Nanobody variants against a dienelactone hydrolase domain-containing protein

The target was a dienelactone hydrolase domain-containing protein from Agaricomycetes.

Target sequence: MSACKDCFKGVRHEGTPEGKWEKIAGVDCYISTPSGAYAKEKVLLLLADAFGPVLPNNQLLADDFARNGFKVVAPDYFAGEAVPDEIMNDPERVAKFDIPAWCAKNGNGARRPLIHAVIDALKAEGVTDFGATGYCFGGWYTFDLASDRLIKAASVSHPSFLKSPEDLEKYANNAIAPLLINSCEVDDQFPLAAQAQADAILGNGKFAPGYKRTYWEGCVHGFAVRGDMSDPKVKAGKEGAFEATVQWMKEHL

Starting nanobody, numbered sequentially along the chain: EVQLVESGGGVVQPGGSLRLSCAASGFTIEYYSLYWYRQAAGIERELIASINPAGNTDYVDSVKGRFTISRDNSENTMYLQMNSLRAEDTGLYYCASAAFFLSGRDERDFYWGQGTLVTVSS

In silico complex, binder last:
Amino acid sequence: MSACKDCFKGVRHEGTPEGKWEKIAGVDCYISTPSGAYAKEKVLLLLADAFGPVLPNNQLLADDFARNGFKVVAPDYFAGEAVPDEIMNDPERVAKFDIPAWCAKNGNGARRPLIHAVIDALKAEGVTDFGATGYCFGGWYTFDLASDRLIKAASVSHPSFLKSPEDLEKYANNAIAPLLINSCEVDDQFPLAAQAQADAILGNGKFAPGYKRTYWEGCVHGFAVRGDMSDPKVKAGKEGAFEATVQWMKEHL
Amino acid sequence: EVQLVESGGGVVQPGGSLRLSCAASGFTIEYYSLYWYRQAAGIERELIASINPAGNTDYVDSVKGRFTISRDNSENTMYLQMNSLRAEDTGLYYCASAAFFLSGRDERDFYWGQGTLVTVSS
């Protein structure tokens, strides 16, 4: 089956990145802009996984959101030091990668000033409404932005480093952004018990701004960005998480 | 050299307790998901417990309430406290690790220990 343009309109899993790189407040950002009319006062922040917006998969995701009418800004909040994706299949090379040093530079809020500077610069250009979609490590920063009330709508996919129940309770108590969580069957970063706690804390109308969780059987951590698209369940999960995020942002951003 | 070394295995009577350790060297465990697998003779090894960098744990039903996984990042070591041991807990116990961005349980992403034997017999 050839790639159908109508089938691709809401989801992309192959292609060449179509956006551009710009510096915003000194931060390299991948920017994807809708070709048609869009709300110029709104930005969807794409907070990439540990492989960063330099990973083509993240750029293609940004382009797909832009095809759905969102101006996307994906800041390289890793400042050029994203985890190289070529080490993923070699445990010895992963073990030699200095993850604690990497997390000291990028985690625990260390990159908050870069993300805030991008937001402030965009505000100075007339942007008034921010949403965020975060993947893996970027899910943690999405929670962080929501707790600071810097975004109006939040989506996270297979988020990493969230303490359950503590960070879910913090979200419920401090955030005003409606929250979408795209989750899956096998994810040691957001396991089934944490998924159940999210529903118990935020679901069934308990979080007044709004809450939804999707669940993708047959998918593993990273499914919304990377995975074997020849597996029908993985394809369904990647496309389903993307579609859910588009609908969430259309409703709340 | 990257290594995971299990210790603490041995022979114990039913109802007894053992504490397994998994010491890492050549890397630091702080941002890794950590796992205990067990393999009985003639059977494919099975995941029995996991702990992520945030401290969230998960267990298979057969060990819930009896086994406790924990981590001590300052000692670069993971533990498995095994209580109320049963004959069916007999097997080789392996520790394994995967970086947080590889938490989909693809065993090709894991660094594995060599195993420590636990025998539960009367």

All structures and changes in binding were predicted by computation, and none was checked by measurement.

With L102G/F110N in CDR3, the complex was predicted to be far less stable than with the starting design, our initial reference. Neither binder residue had touched the target steadily, yet the variant could not be placed with confidence, so lost contacts did not explain the result. Leu102, Phe110 or both may have supported the loop's shape.

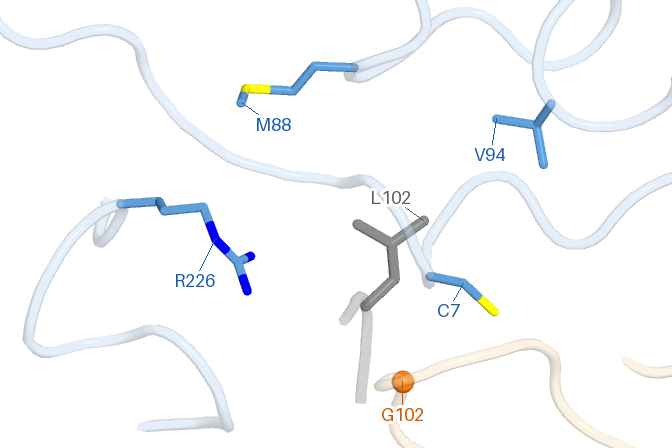
L102G near target Met88, Val94 and Arg226, with the old side chain in gray, the new residue in orange and target residues in blue. The close-ups each come from a single predicted structure, whose polar contacts are dashed; some don't hold up in repeat predictions, and the text doesn't count them.

F100Y/F101S left the nanobody a far weaker predicted binder. Its Phe100 had rested against target Trp102, Cys103, Cys136, Phe137 and Phe161, while its Phe101 met target Ala50, Val83 and Ile99 and made a backbone hydrogen bond to Arg226. No reliable binding mode remained. Both mutations brought hydroxyls to a greasy surface, and serine also removed a ring, so either could have been responsible.

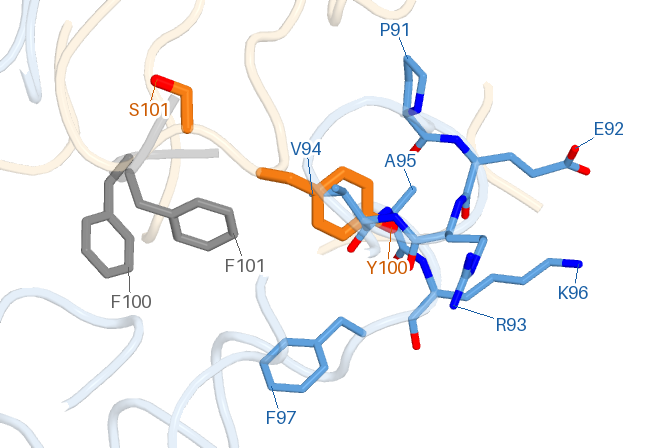
F100Y/F101S laid onto the reference pose, with target residues Pro91 through Phe97.

F100Y alone also sharply weakened predicted affinity and left the binder's position uncertain. The only addition was a hydroxyl at the ring's tip, which suggested that the pocket lined by target Trp102, Phe137 and Phe161 lacked either room or a hydrogen-bonding partner for it.

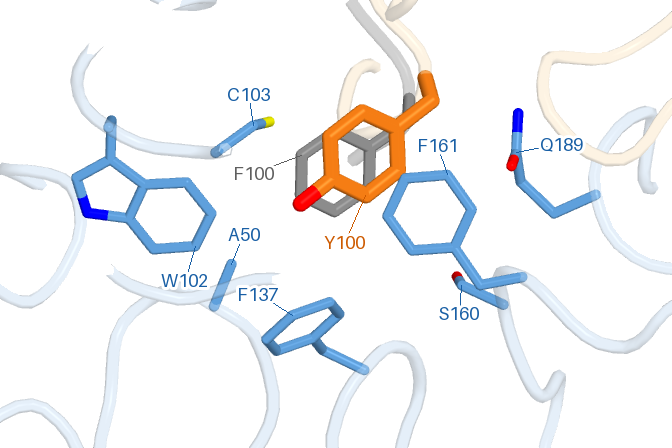
F100Y among target Trp102, Cys103, Phe137 and Phe161.

For D109Y, the computed binding outlook was positive, and this variant became the reference. Asp109 in CDR3 had made no lasting contact, whereas the tyrosine lay against target Pro91 and Val94 and hydrogen-bonded to the backbone of Met88. The ring probably extended the interface onto a nonpolar patch that a short, charged side chain could not use.

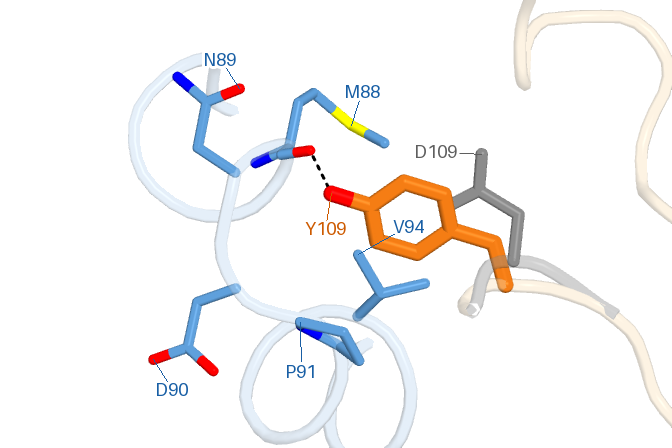
D109Y beside target Met88, Pro91 and Val94, with the earlier binder laid onto the new pose.

The prediction for N52K, in CDR2, was greatly reduced binding. The binder's Asn52 had hydrogen-bonded to the backbone of target Asp188 and Gln189, and with lysine no convincing complex emerged. A long, charged side chain was presumably hard to accommodate so close to that loop.

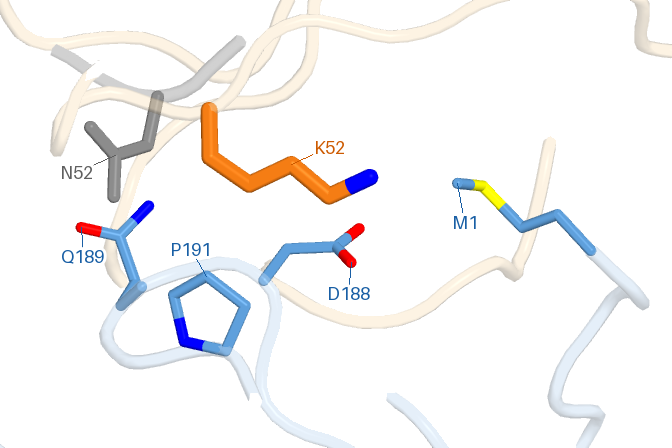
N52K near target Asp188, Gln189 and Pro191.

With F101Y, the binder was expected to hold the target far less tightly. Its Phe101 had nestled among target Ala50, Val83, Ile99 and Trp102, and the tyrosine variant had no dependable pose. As at the neighboring position, the likely cost was burying a hydroxyl in a snug hydrophobic site.

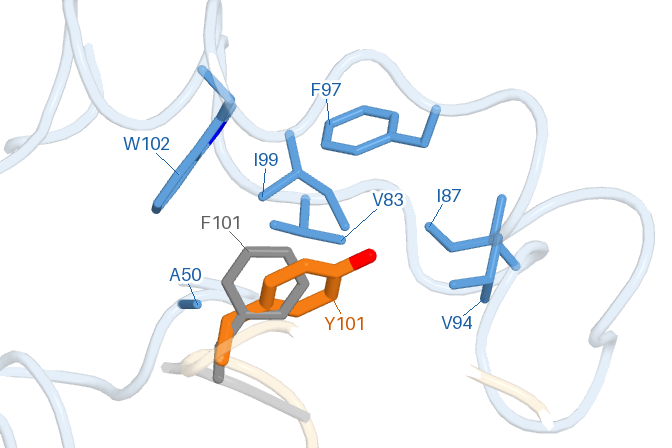
F101Y among target Ala50, Val83, Ile99 and Trp102.

Once the binder acquired N52S, the modelled complex was more stable, and the mutation was carried forward. Serine gave up the asparagine's hydrogen bonds and only grazed target Asp188 and Gln189. However, binder Asn56 gained a hydrogen bond to the backbone of target Gln189, the backbone of binder Phe100 bonded to that same glutamine, and binder Asp58 reached target Pro191. Meanwhile, binder Phe27, Glu30 and Tyr31 lost contacts with target Pro100, Asn108 and Gly107, respectively. The smaller residue may have let CDR2 settle closer, which would also fit the lysine result.

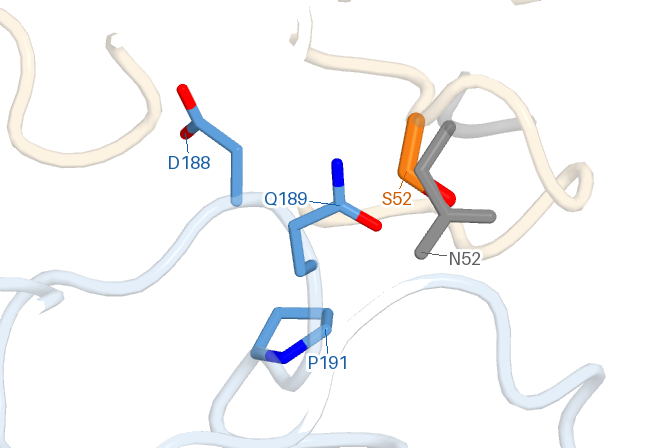
N52S near target Asp188, Gln189 and Pro191.

S33T/A99P made the nanobody a stronger predicted binder, and both mutations joined the reference. In CDR1, Thr33 kept the serine's contact with target Asp188 and added a hydrogen bond to Gln189. In CDR3, Pro99 leaned on target Ile99 as alanine had. Among other shifts, binder Ser103 gained a hydrogen bond to the backbone of target His221, while binder Phe100 lost its bond to Gln189. Threonine may have oriented the hydroxyl better, and proline may have stiffened the loop, but neither was tested alone.

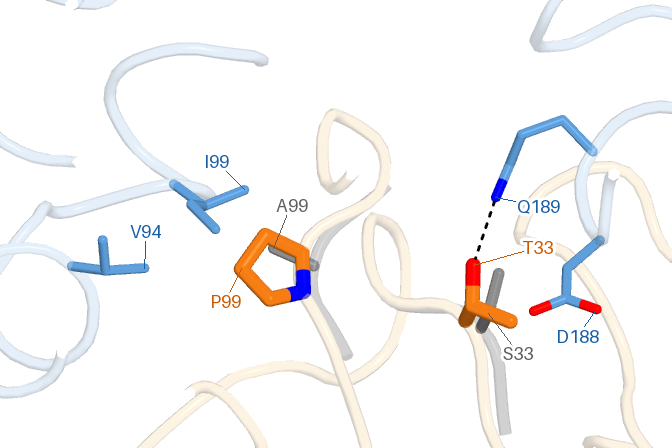
S33T/A99P with target Val94, Ile99, Asp188 and Gln189.

Y109F left predicted affinity about where it was, and the reference kept tyrosine. Phenylalanine lost the hydrogen bond to the backbone of target Met88 but still covered Met88, Pro91 and Val94, and binder Phe101 picked up target Phe51. The ring therefore seemed to matter more here than the hydroxyl.

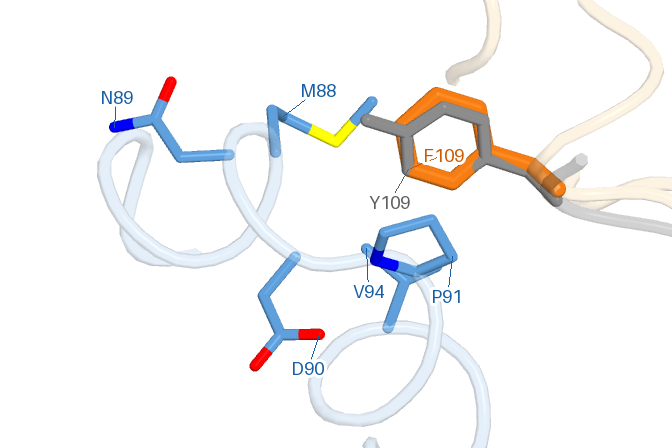
Y109F beside target Met88, Pro91 and Val94.

The computed outlook for T33S/Y109D, which restored two starting residues, was strongly negative. Binder Ser33 hydrogen-bonded to target Asp188 and Gln189, but binder Asp109 merely brushed target Pro91, abandoning the patch the tyrosine had covered. Binder Phe100 also lost touch with target Cys103. The earlier single mutations at 109 pointed to the missing ring as a cause, although a contribution from position 33 could not be excluded.

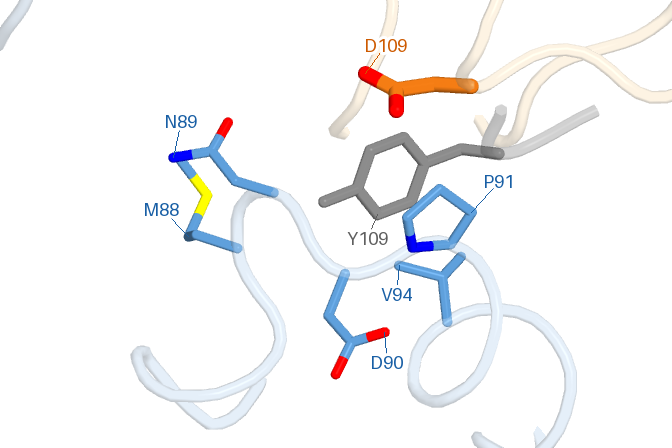
Y109D beside target Met88, Pro91 and Val94.

For S52T/F100V, the prediction was much poorer binding. Binder Val100 touched target Phe137, Phe161 and Gln189 but no longer reached Ala50, Ile99, Trp102 or Cys103. Binder Thr52 made only glancing contact with target Asp188 and Gln189, and binder Asn56 lost its bond to the Gln189 backbone. An underfilled pocket was a plausible cause, though the extra methyl at 52 may also have hurt.

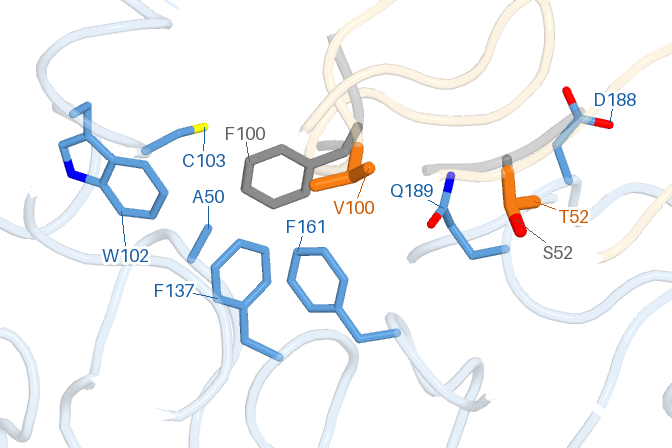
S52T/F100V with target Trp102, Phe137, Phe161, Asp188 and Gln189.

With Y32F/Y35H in CDR1, the nanobody was expected to bind much as before, and neither mutation was kept. Its Phe32 met target Ile99 just as tyrosine had, suggesting a dispensable hydroxyl. Its His35 scarcely reached target Asp188, losing the hydrogen bond made by Tyr35. That bond was either worth little or offset elsewhere, perhaps by binder Phe101 meeting target Phe51.

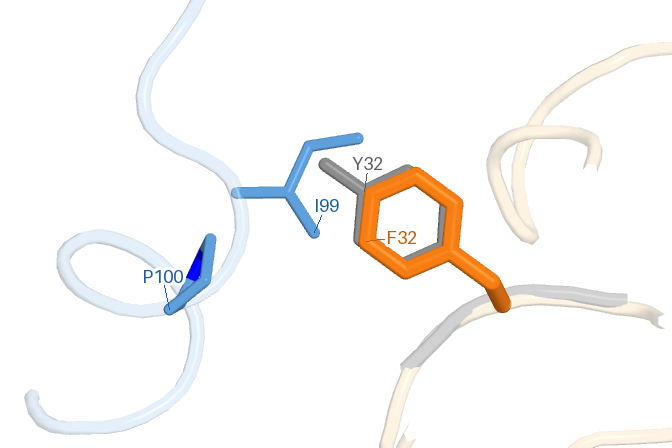
Y32F next to target Ile99 and Pro100.

When the binder took on S103N in CDR3, the modelled complex was about as stable as before, so the reference stood. Serine had hydrogen-bonded to the backbone of target His221 through both its main chain and its side chain, whereas asparagine simply rested against that residue. Binder Phe101 again gained target Phe51. The lost bonds may have offered little advantage over bonds to water.

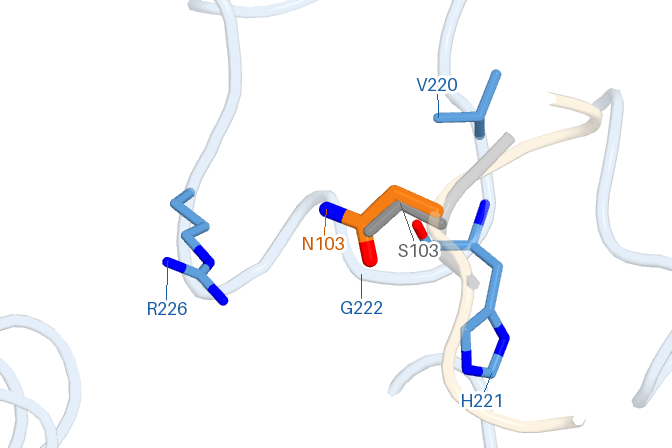
S103N near target Val220, His221, Gly222 and Arg226.

S103P left the nanobody a roughly equal binder in the prediction, and serine was retained. Proline preserved the main-chain hydrogen bond with target His221 but had no hydroxyl to offer. Binder Tyr31 shifted from target Pro100 to Ile99, and binder Phe101 touched target Phe51. Together with the asparagine result, this suggested a fairly tolerant position.

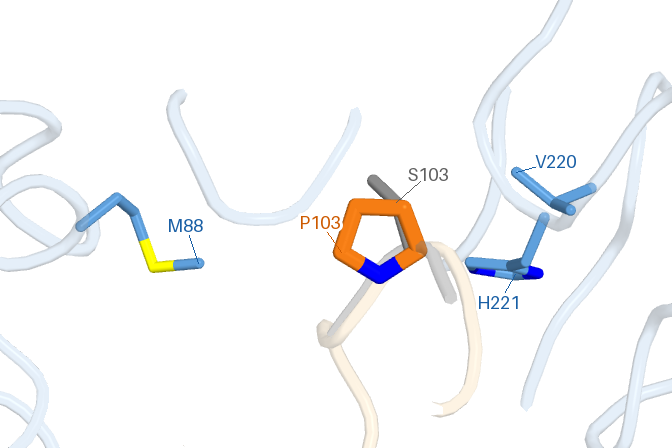
S103P near target Met88, Val220 and His221.

S52K/P99D severely weakened predicted affinity. Binder Ser52 had sat against target Gln189 and binder Pro99 against target Ile99, and the variant could not be positioned reliably. Lysine at 52 had already been disruptive alone in an earlier reference. Aspartate beside a hydrophobic residue may have added to the trouble, but its effect was not isolated.

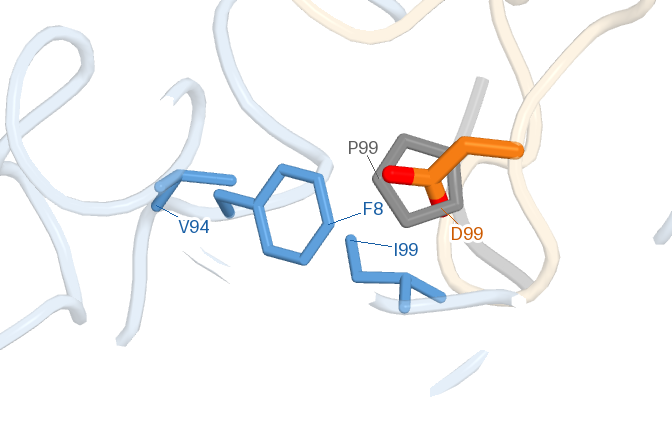
P99D near target Phe8, Val94 and Ile99.

For Y35R, the computed binding outlook was negative. Binder Arg35 replaced the tyrosine's hydrogen bond and packing with a salt bridge to target Asp188. However, binder Arg105 lost its own bridge to that aspartate and now touched target Vas220's position, and binder Ser103 lost a bond to the His221 backbone. The arginines probably competed for the same carboxylate, so the new bridge only displaced an existing one.

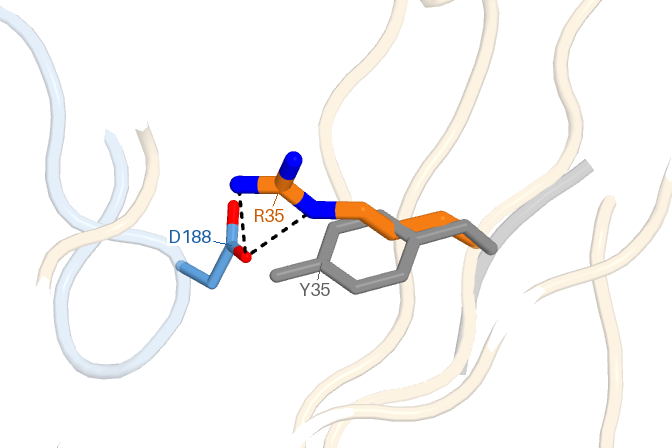
Y35R beside target Asp188.

The best design overall carried S33T/N52S/A99P/D109Y and was predicted to bind far better than the start.

Final sequence: EVQLVESGGGVVQPGGSLRLSCAASGFTIEYYTLYWYRQAAGIERELIASISPAGNTDYVDSVKGRFTISRDNSENTMYLQMNSLRAEDTGLYYCASAPFFLSGRDERYFYWGQGTLVTVSS

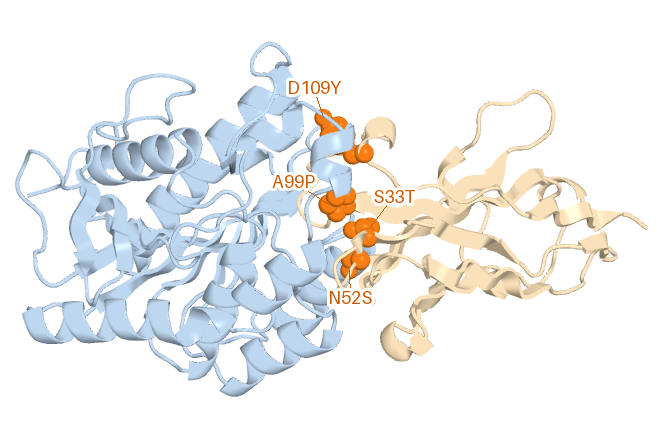
The whole final complex, with the target in pale blue, the binder in pale orange and the side chains of S33T/N52S/A99P/D109Y as orange spheres.

Above all, the predictions favored phenylalanine at binder positions 100 and 101, filling the hydrophobic site formed by target Ala50, Val83, Ile99, Trp102, Phe137 and Phe161. They also favored an aromatic ring at 109, either tyrosine or phenylalanine, over target Met88, Pro91 and Val94. Around target Asp188 and Gln189, they preferred a small serine at binder position 52 and, as a pair with Pro99, threonine at 33, while Arg105 supplied the salt bridge. Binder positions 32 and 103 tolerated the replacements tried. The changes to avoid, by these predictions, were a hydroxyl on either central phenylalanine, lysine at 52, aspartate at 109, arginine at 35, and stripping out Leu102 and Phe110 together, even though neither made steady contact with the target.